Side-chain replacements in a nanobody modelled against a PaaK-like protein

The starting design was a 121-residue nanobody (VHH), modelled against a mostly helical patch of a bacterial phenylacetate-coenzyme A ligase PaaK-like adenylate-forming protein. Every structure and outcome here was computed, and none was measured. Numbering is sequential along each chain and follows no antibody scheme.

Target sequence: MFYPENVSIGLEQPEISVFITGKFVLEVVEDSRRDRRLAVTVELAPGVTPSDKIARIAGESILTHLLRLNSEFAAYVPPHRQAPEIRLRETGDPDHFPPGAKHRYTRG

Starting nanobody: QVQLVESGGGSVQAGGSLRLSCAASGYTVSDATMAWFRQAPGKGDERVAVIFSFLGSTNYADSVKGRFTISQDNAKNTVYLQMNSLKPEDTALYYCASLDWGTYRGGWNNWGQGTQVTVSS

A model of the two together, with the target as the first chain:
């Protein structure tokens, strides 16, 4: 179950967009309790390294917009699974953001 | 290392008000996403309110919008839930939680033990 439009809106906000390229990958992952949850891998802008601060900004913006814009998500995803896992990768990461990638995409 | 301790619960008649407090130690509330949850008998957990400290925004469950307010006092490292116009259906164990976004994390990592709120008709 993916929410690419809501994630895109969250990542376009000025508080986070300065740190990122705008490209992202959505995946459904299992946590240690076998619960499925969303993982969002975000490509960092050139010269930006991963940090917990950037992960927090991205996470807060994504979750805020999921809750505001997607009533089904807000109503039916259990609250403890609503926060996505944020994964940060440097510009051009070959596993997720190979050269020539133009679009937001999902892996699943 | 991180502890969250709730207080302020009790019994109140419908229409009344209570203010819950969640005192944090071993962690700074302004560095986290903080929330209040509740659990009523026979129902699943409901996230009542969340404060996104970096963005400065809040979100509320539809059942409490306009009646409940989440806030922070950074000097006291404490999160509050002001509950007005209480209804019997607000009867629940209320507990706070903090979310640590850390890279490759995303989950409510710290939970308080809760404070009971009972609203009589």
């Amino acid at each position: 179950m993916f929410y690419p439009e809501n994630v895109s809106i969250g990542l376009e906000q000025p508080e986070i967009s300065v740190f990122i390229t705008g490209k992202f990958v959505l995946e459904v992952v299992e946590d240690s309790r076998r619960d499925r949850r969303l993982a969002v891998t975000v490509e960092l802008a050139p010269g930006v390294t991963p940090s917990d601060k950037i992960a927090r900004i991205a996470g807060e913006s994504i979750l805020t917009h999921l809750l505001r814009l997607n009533s089904e998500f807000a109503a039916y995803v259990p609250p403890h699974r609503q926060a996505p896992e944020i994964r940060l990768r440097e510009t051009g990461d070959p596993d997720h953001f190979p050269p020539g990638a133009k679009h937001r995409y999902t892996r699943g | 290392q991180v502890q969250l301790v709730e207080s302020g619960g009790g019994s109140v008649q419908a229409g009344g008000s209570l203010r819950l407090s969640c005192a944090a130690s071993g962690y700074t509330v302004s560095d986290a996403t903080m929330a209040w949850f509740r659990q009523a008998p026979g129902k699943g957990d409901e996230r009542v309110a969340v404060i996104f400290s970096f963005l400065g925004s809040t979100n509320y469950a539809d059942s409490v919008k306009g009646r409940f307010t989440i806030s922070q006092d950074n000097a006291k490292n404490t999160v509050y839930l002001q509950m007005n116009s209480l209804k019997p259906e607000d009867t629940a164990l209320y507990y706070c939680a903090s979310l640590d976004w850390g890279t490759y994390r995303g989950g409510w990592n710290n939970w308080g033990q809760g404070t009971q709120v009972t609203v009589s008709s």

CDR1 and CDR2 sat along the target helix carrying R56, E60 and T64. From CDR3, W101 lay between that helix and the target's A83 and P84, while Y104 and R105 made backbone hydrogen bonds with the target's I86. Framework residues F37 and R47 rested against the target's P79.

The first mutant, F52S in CDR2, was a far poorer predicted binder than the start. The phenylalanine had covered the target's E60, L63 and T64, and with serine the model found no convincing placement for the nanobody. A small polar side chain presumably could not replace the ring's broad nonpolar surface.

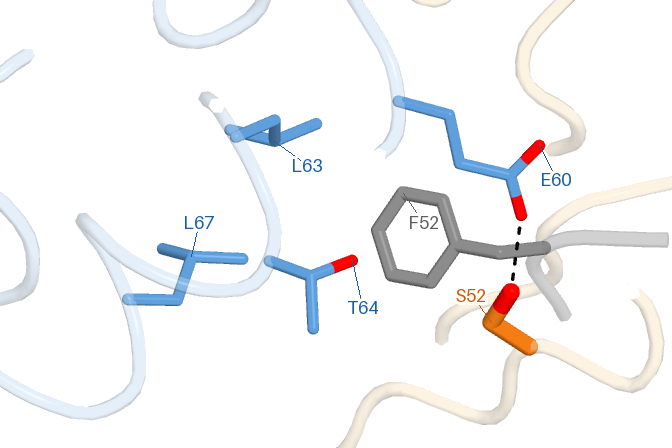
F52S beside target E60, L63, T64 and L67, with the old side chain gray, the new one orange and target residues blue. In every panel, a dashed line is a polar contact in that particular model; the text goes by what most predictions agree on, which may be fewer bonds.

D31K/T33N in CDR1 ranked worse. D31 had formed a salt bridge and a backbone hydrogen bond with the target's R56, which lysine only grazed. N33 still touched the target's E60 but lacked threonine's hydrogen bond, and the binder's S30 lost its bond to R56. Both a positive charge beside arginine and the missing bond to E60 were plausible costs.

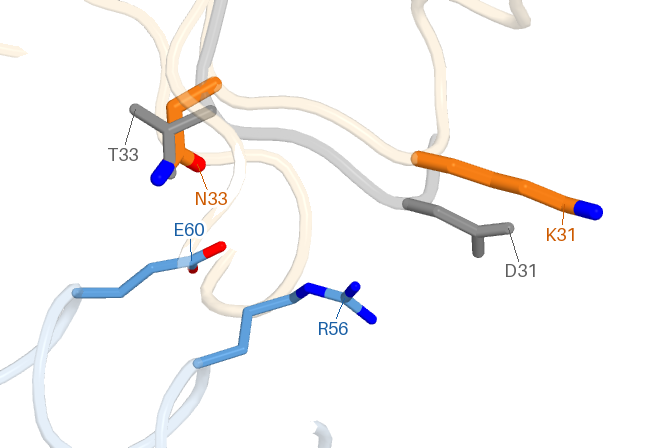
D31K/T33N with target R56 and E60.

F54Y left the ranking essentially unchanged and was not kept. Like phenylalanine, this CDR2 tyrosine lay against the target's E15 and I57 and bonded to E60 through its backbone. It also reached R56, but its hydroxyl found no evident partner.

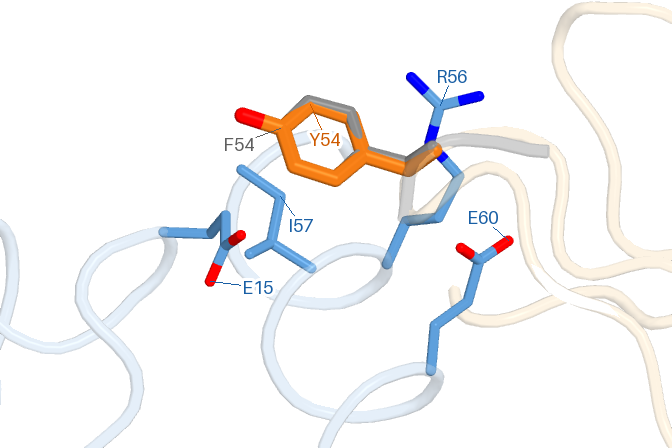
F54Y with target E15, R56, I57 and E60.

The calculation disfavored V50D/G102R. In CDR2, V50 had made no lasting contact, and aspartate merely brushed the target's L67, which the binder's N59 stopped touching. In CDR3, arginine leaned on the target's D52 more than glycine had, but formed no salt bridge. Placing a charge near leucine may have hurt, as may losing glycine's flexibility.

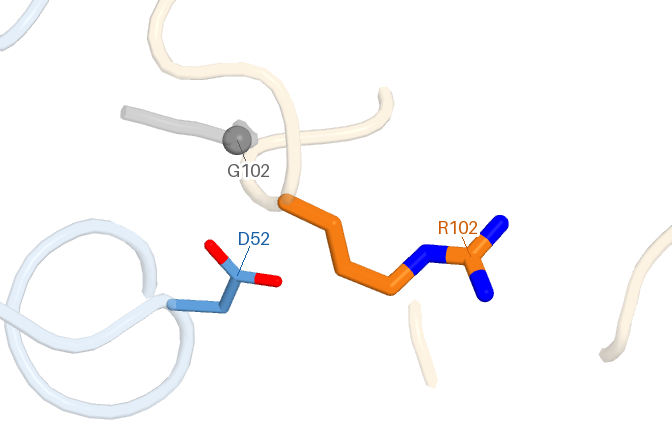
G102R beside target D52.

A32P/F52L/F54L was less likely to bind, by the model. In CDR1, proline remained as peripheral as alanine had been. L52 touched the same target residues as the old ring, while L54 exchanged the target's E15 for R56 and kept its backbone bond to E60. Such similar contacts did not explain the loss.

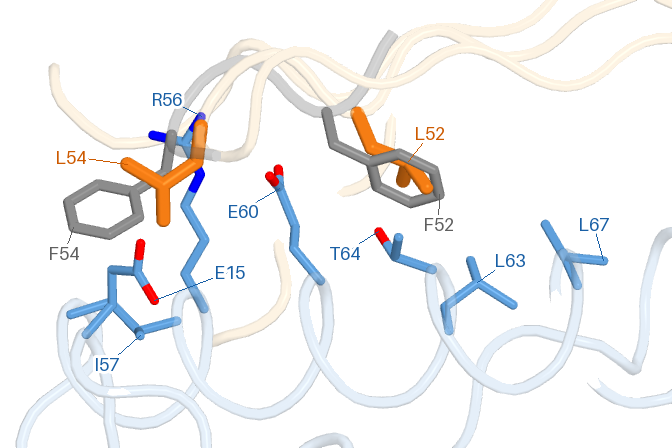
F52L and F54L with target E15, R56, I57, E60, L63, T64 and L67.

D31I/L55D/G102M also ranked worse. Isoleucine gave up D31's bonds to the target's R56, and methionine rested against the target's D52. In CDR2, L55 had lain across the target's E15, E60 and S61, whereas aspartate made no sustained contact, perhaps repelled by the glutamates. New hydrogen bonds from the binder's S53 to the target's R56 and E60 did not compensate.

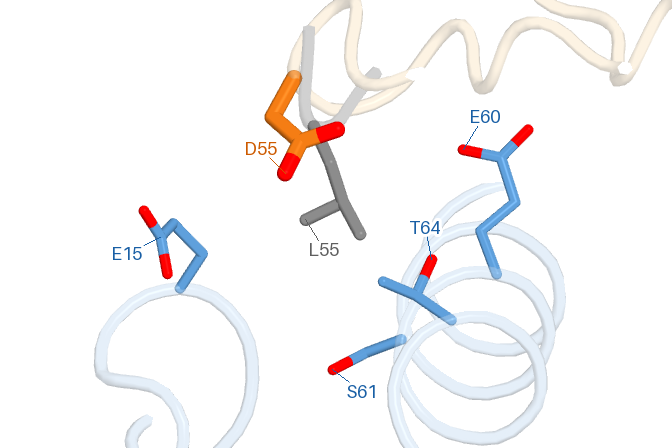
L55D with target E15, E60, S61 and T64.

A32V/L55I brought a predicted gain and became the best design so far. Valine, like alanine, only skimmed the target's R56 and E60. I55 kept the backbone bond to E60 and contact with S61, trading E15 for T64, and the binder's S57 gained a hydrogen bond to that threonine. The branched side chain may have seated CDR2 better on the helix, although neither replacement was tested alone.

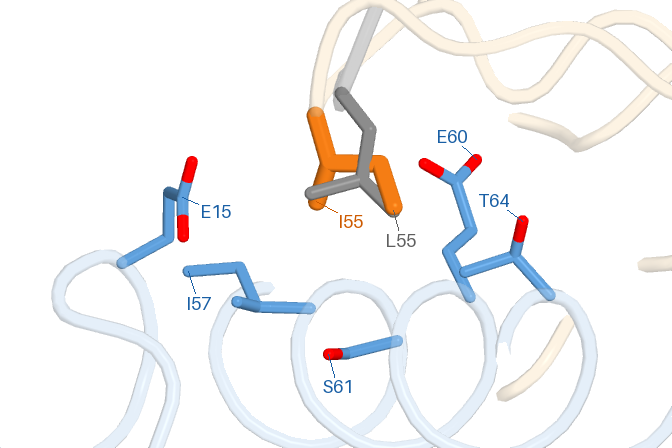
L55I with target E15, I57, E60, S61 and T64.

Against this new design, G102Y/Y104D in CDR3 was a poorer predicted binder. Y102 settled against the target's D52. Y104 had paired its backbone with the target's I86, touched R87 and hydrogen-bonded to R89, while aspartate held none of these, and the binder's S57 lost its bond to T64. The cost could have come from lost anchoring or from replacing G102, which had now been enlarged in three disfavored mutants.

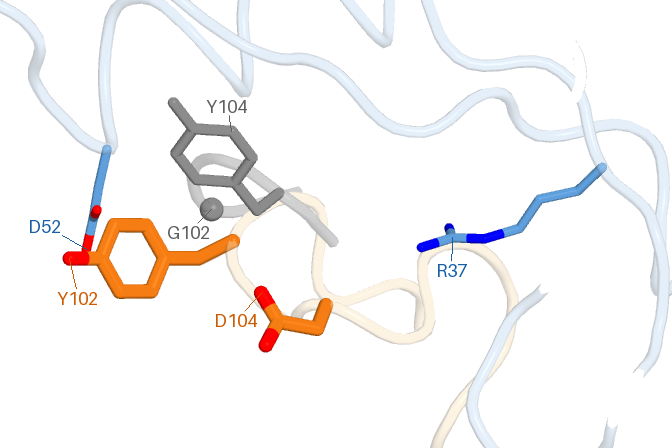
G102Y/Y104D near target R37 and D52, with the old binder laid onto the new pose.

T103I ranked about level with the best design so far and was set aside. Threonine had lightly touched the target around D52 and I86, and isoleucine had no consistent partner. The neighboring Y104 lost its contacts with the target's I86, R87 and R89 at no clear cost, suggesting that this anchoring was dispensable.

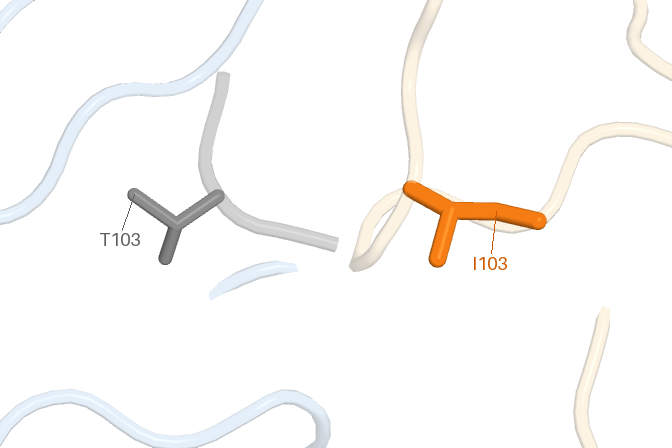
T103I, with the old binder laid onto the new pose and no target residue close enough to draw.

F54A was favored by the calculation and was carried forward. The ring had by then been lying against the target's K53, R56 and I57. Alanine retained contact with R56 and the backbone bond to E60. The binder's V32 backbone and S53 gained hydrogen bonds to R56, while D31's backbone lost one. Since tyrosine had changed little and leucine had appeared in a poorer mutant, bulk seemed unnecessary here, and removing it may have let the loops settle around the arginine.

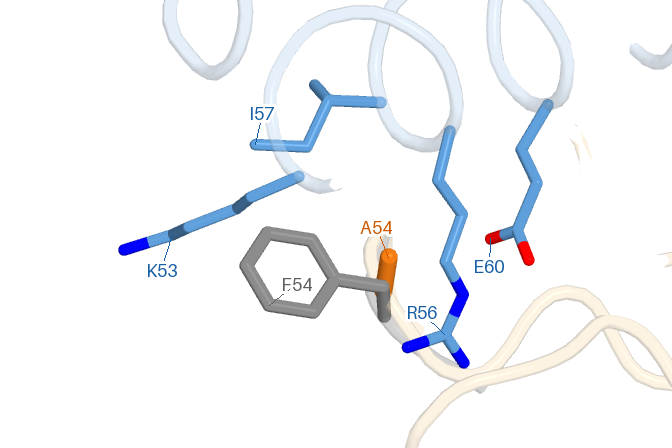
F54A with target K53, R56, I57 and E60.

Y104D/R105P/G106P ranked better still and became the best design so far. In the preceding model CDR3 had already shifted, with Y104 against the target's R37 and A83 to E85, and R105 and G106 making only glancing contacts. Now P105 lay against the target's D31, R33 and R37, while P106 covered A83 and E85 and bonded to R37 through its backbone. D104 made a backbone bond to the target's S32, despite sitting near the similarly charged E85.

The prolines may have stiffened the loop in a shape that suited this surface. Y104D had also been part of an earlier predicted loss, so its effect may have depended on its neighbors, and no single replacement could take the credit.

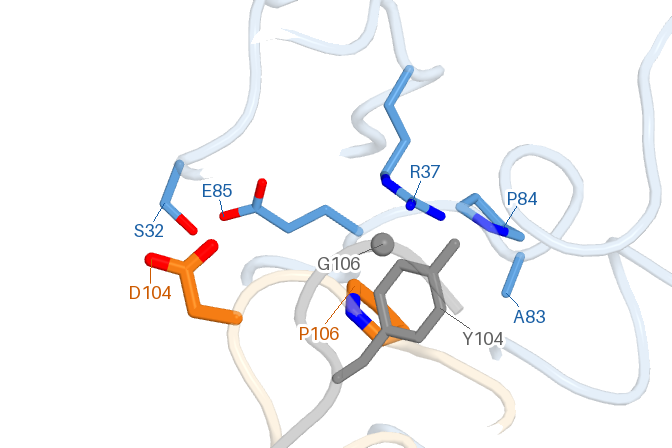
Y104D and G106P with target S32, R37, A83, P84 and E85, the old binder laid onto the new pose.

I55H/W101K produced a large predicted loss, and the model could not place it reliably. I55 had spanned the target from E15 to T64, and W101 had filled the space bounded by the target's R56, G59, E60, L63, A83 and P84. A charged lysine seemed a poor substitute for that broad ring, although histidine may have contributed too.

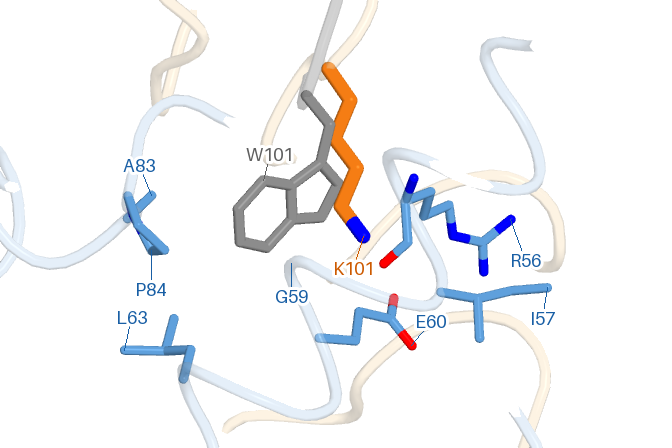
W101K with target R56, G59, E60, L63, A83 and P84, the mutant laid onto the earlier design's pose.

I55V made no appreciable difference to the ranking, so isoleucine stayed. Valine kept the target's E15, E60 and S61 but no longer reached I57 or T64, and the binder's S57 and T58 lost hydrogen bonds to the target's R68. A shorter branched, nonpolar side chain was apparently enough.

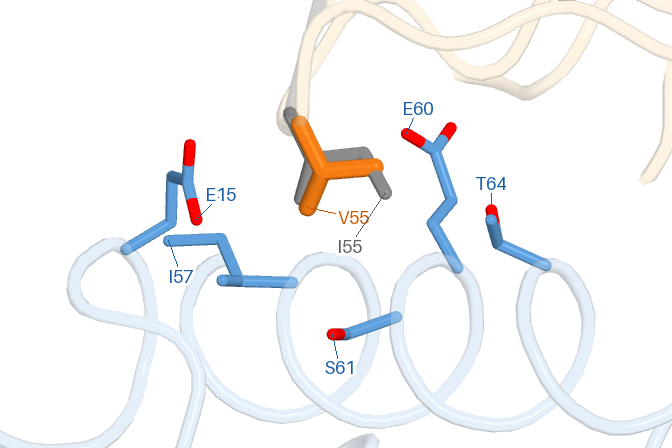
I55V with target E15, I57, E60, S61 and T64.

T33R/D104I was much less likely to bind, by the model, and yielded no dependable complex. Before the change, T33 had hydrogen-bonded to the target's E60 and D104's backbone to the target's S32. Arginine might look attractive opposite glutamate, but it may have been too long for a spot that threonine fitted. The share due to isoleucine was unknown.

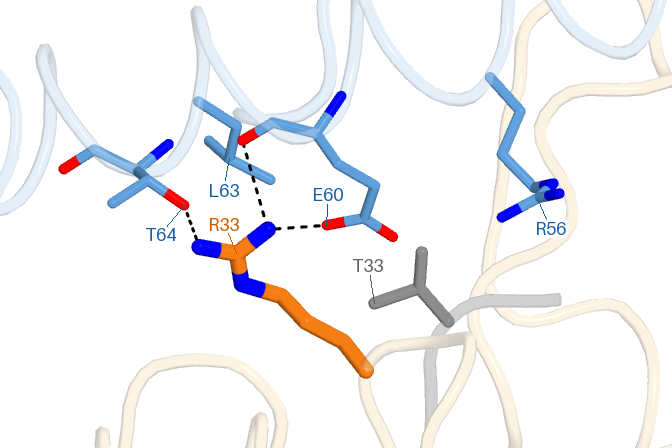
T33R with target R56, E60, L63 and T64.

F52M/P106N/W108Y ranked far worse. Methionine kept the target's E60, L63 and T64 but missed L67, which phenylalanine had come to reach. N106 lost proline's backbone bond to the target's R37 and its snug fit against A83 and E85. At the end of CDR3, tyrosine only grazed the target's P79, where tryptophan had rested. Loosening several parts of the interface together probably accounted for the size of the drop.

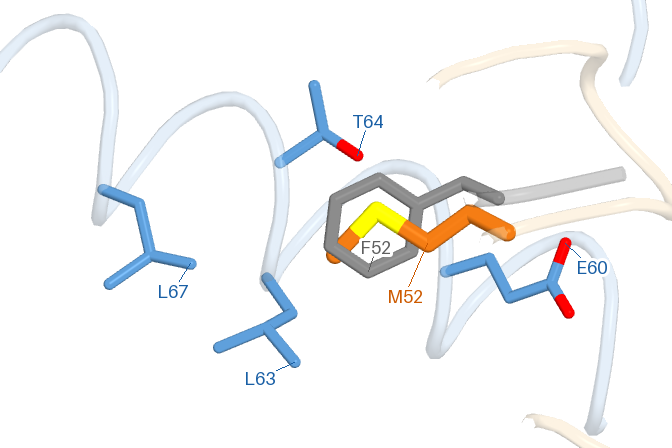
F52M with target E60, L63, T64 and L67.

The calculation strongly disfavored T33P/F52R/D104E and gave no trustworthy pose. Proline could not supply T33's hydrogen bond to the target's E60, and arginine put a charge where F52 had met the target's L63 and L67. Glutamate lengthened an acidic side chain already close to the target's E85. Any of these could have mattered.

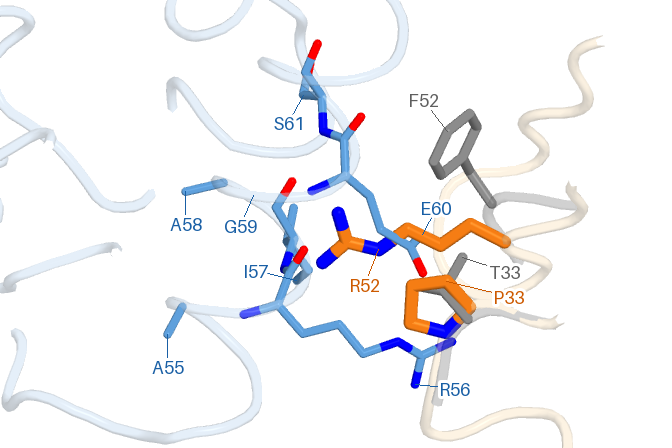
T33P and F52R with target residues A55 to S61, the mutant laid onto the earlier design's pose.

N59L/P106E was a much poorer predicted binder. In CDR2, leucine touched the target's L67 as asparagine had. E106 formed a salt bridge with the target's R33 but gave up proline's contacts with R37, A83 and E85. The binder's I55 and S57 also lost hold of the target's T64. The new charge pair did not rescue the mutant, perhaps because loop shape mattered more, though N59L was not tested separately.

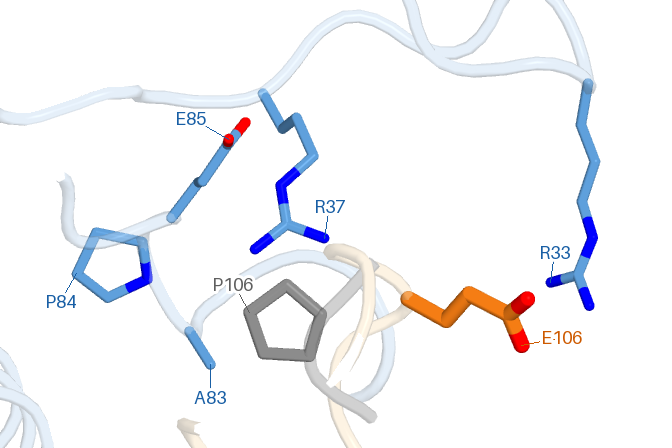
P106E with target R33, R37, A83, P84 and E85.

F52I/S57E/P105Y ranked far worse, with no credible arrangement of the two chains. It removed F52's ring from the target helix, the serine that had bonded to the target's T64 and R68, and the proline lying against the target's D31, R33 and R37. Without a reliable structure, the loss could not be divided among them.

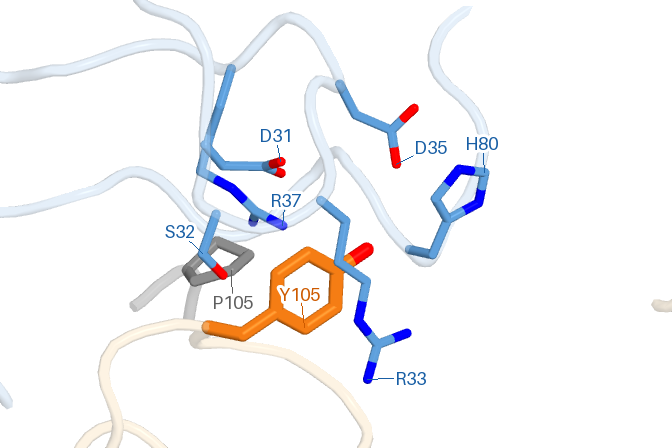
P105Y with target D31, S32, R33, D35, R37 and H80.

The best design overall carried A32V/F54A/L55I/Y104D/R105P/G106P. It ranked far better than the start, and its interface was predicted with confidence.

Final nanobody: QVQLVESGGGSVQAGGSLRLSCAASGYTVSDVTMAWFRQAPGKGDERVAVIFSAIGSTNYADSVKGRFTISQDNAKNTVYLQMNSLKPEDTALYYCASLDWGTDPPGWNNWGQGTQVTVSS

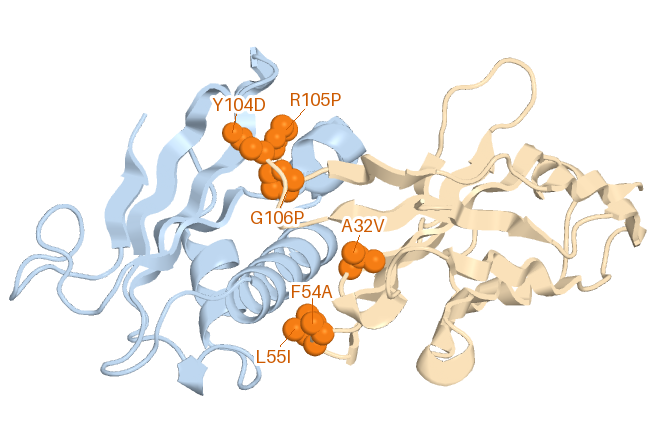
The whole final complex, with the target pale blue, the binder pale orange and the side chains that differ from the start as orange spheres.

On the target's helix, the predictions favored large aromatic side chains at binder positions 52 and 101, both meeting the target's E60 and L63. The evidence was most direct for F52, since W101 was replaced only alongside another residue. Around these rings they favored small residues: T33 bonding to the target's E60, S53 to R56, and S57 to T64 and R68, with alanine at binder position 54 and isoleucine or valine at 55. In CDR3 they favored D104, P105 and P106 as a set, facing the target's D31 to R37 and A83 to E85.

By the same predictions, the changes to avoid were shrinking F52 to serine and, less certainly because they came in combinations, replacing T33 or W101, putting polar groups at 55, losing the acid at 31, enlarging G102 or removing either new proline. Opposite charges alone were a poor guide on this target, where the calculation appeared to reward close shape fit and hydrogen bonds to R56 and E60.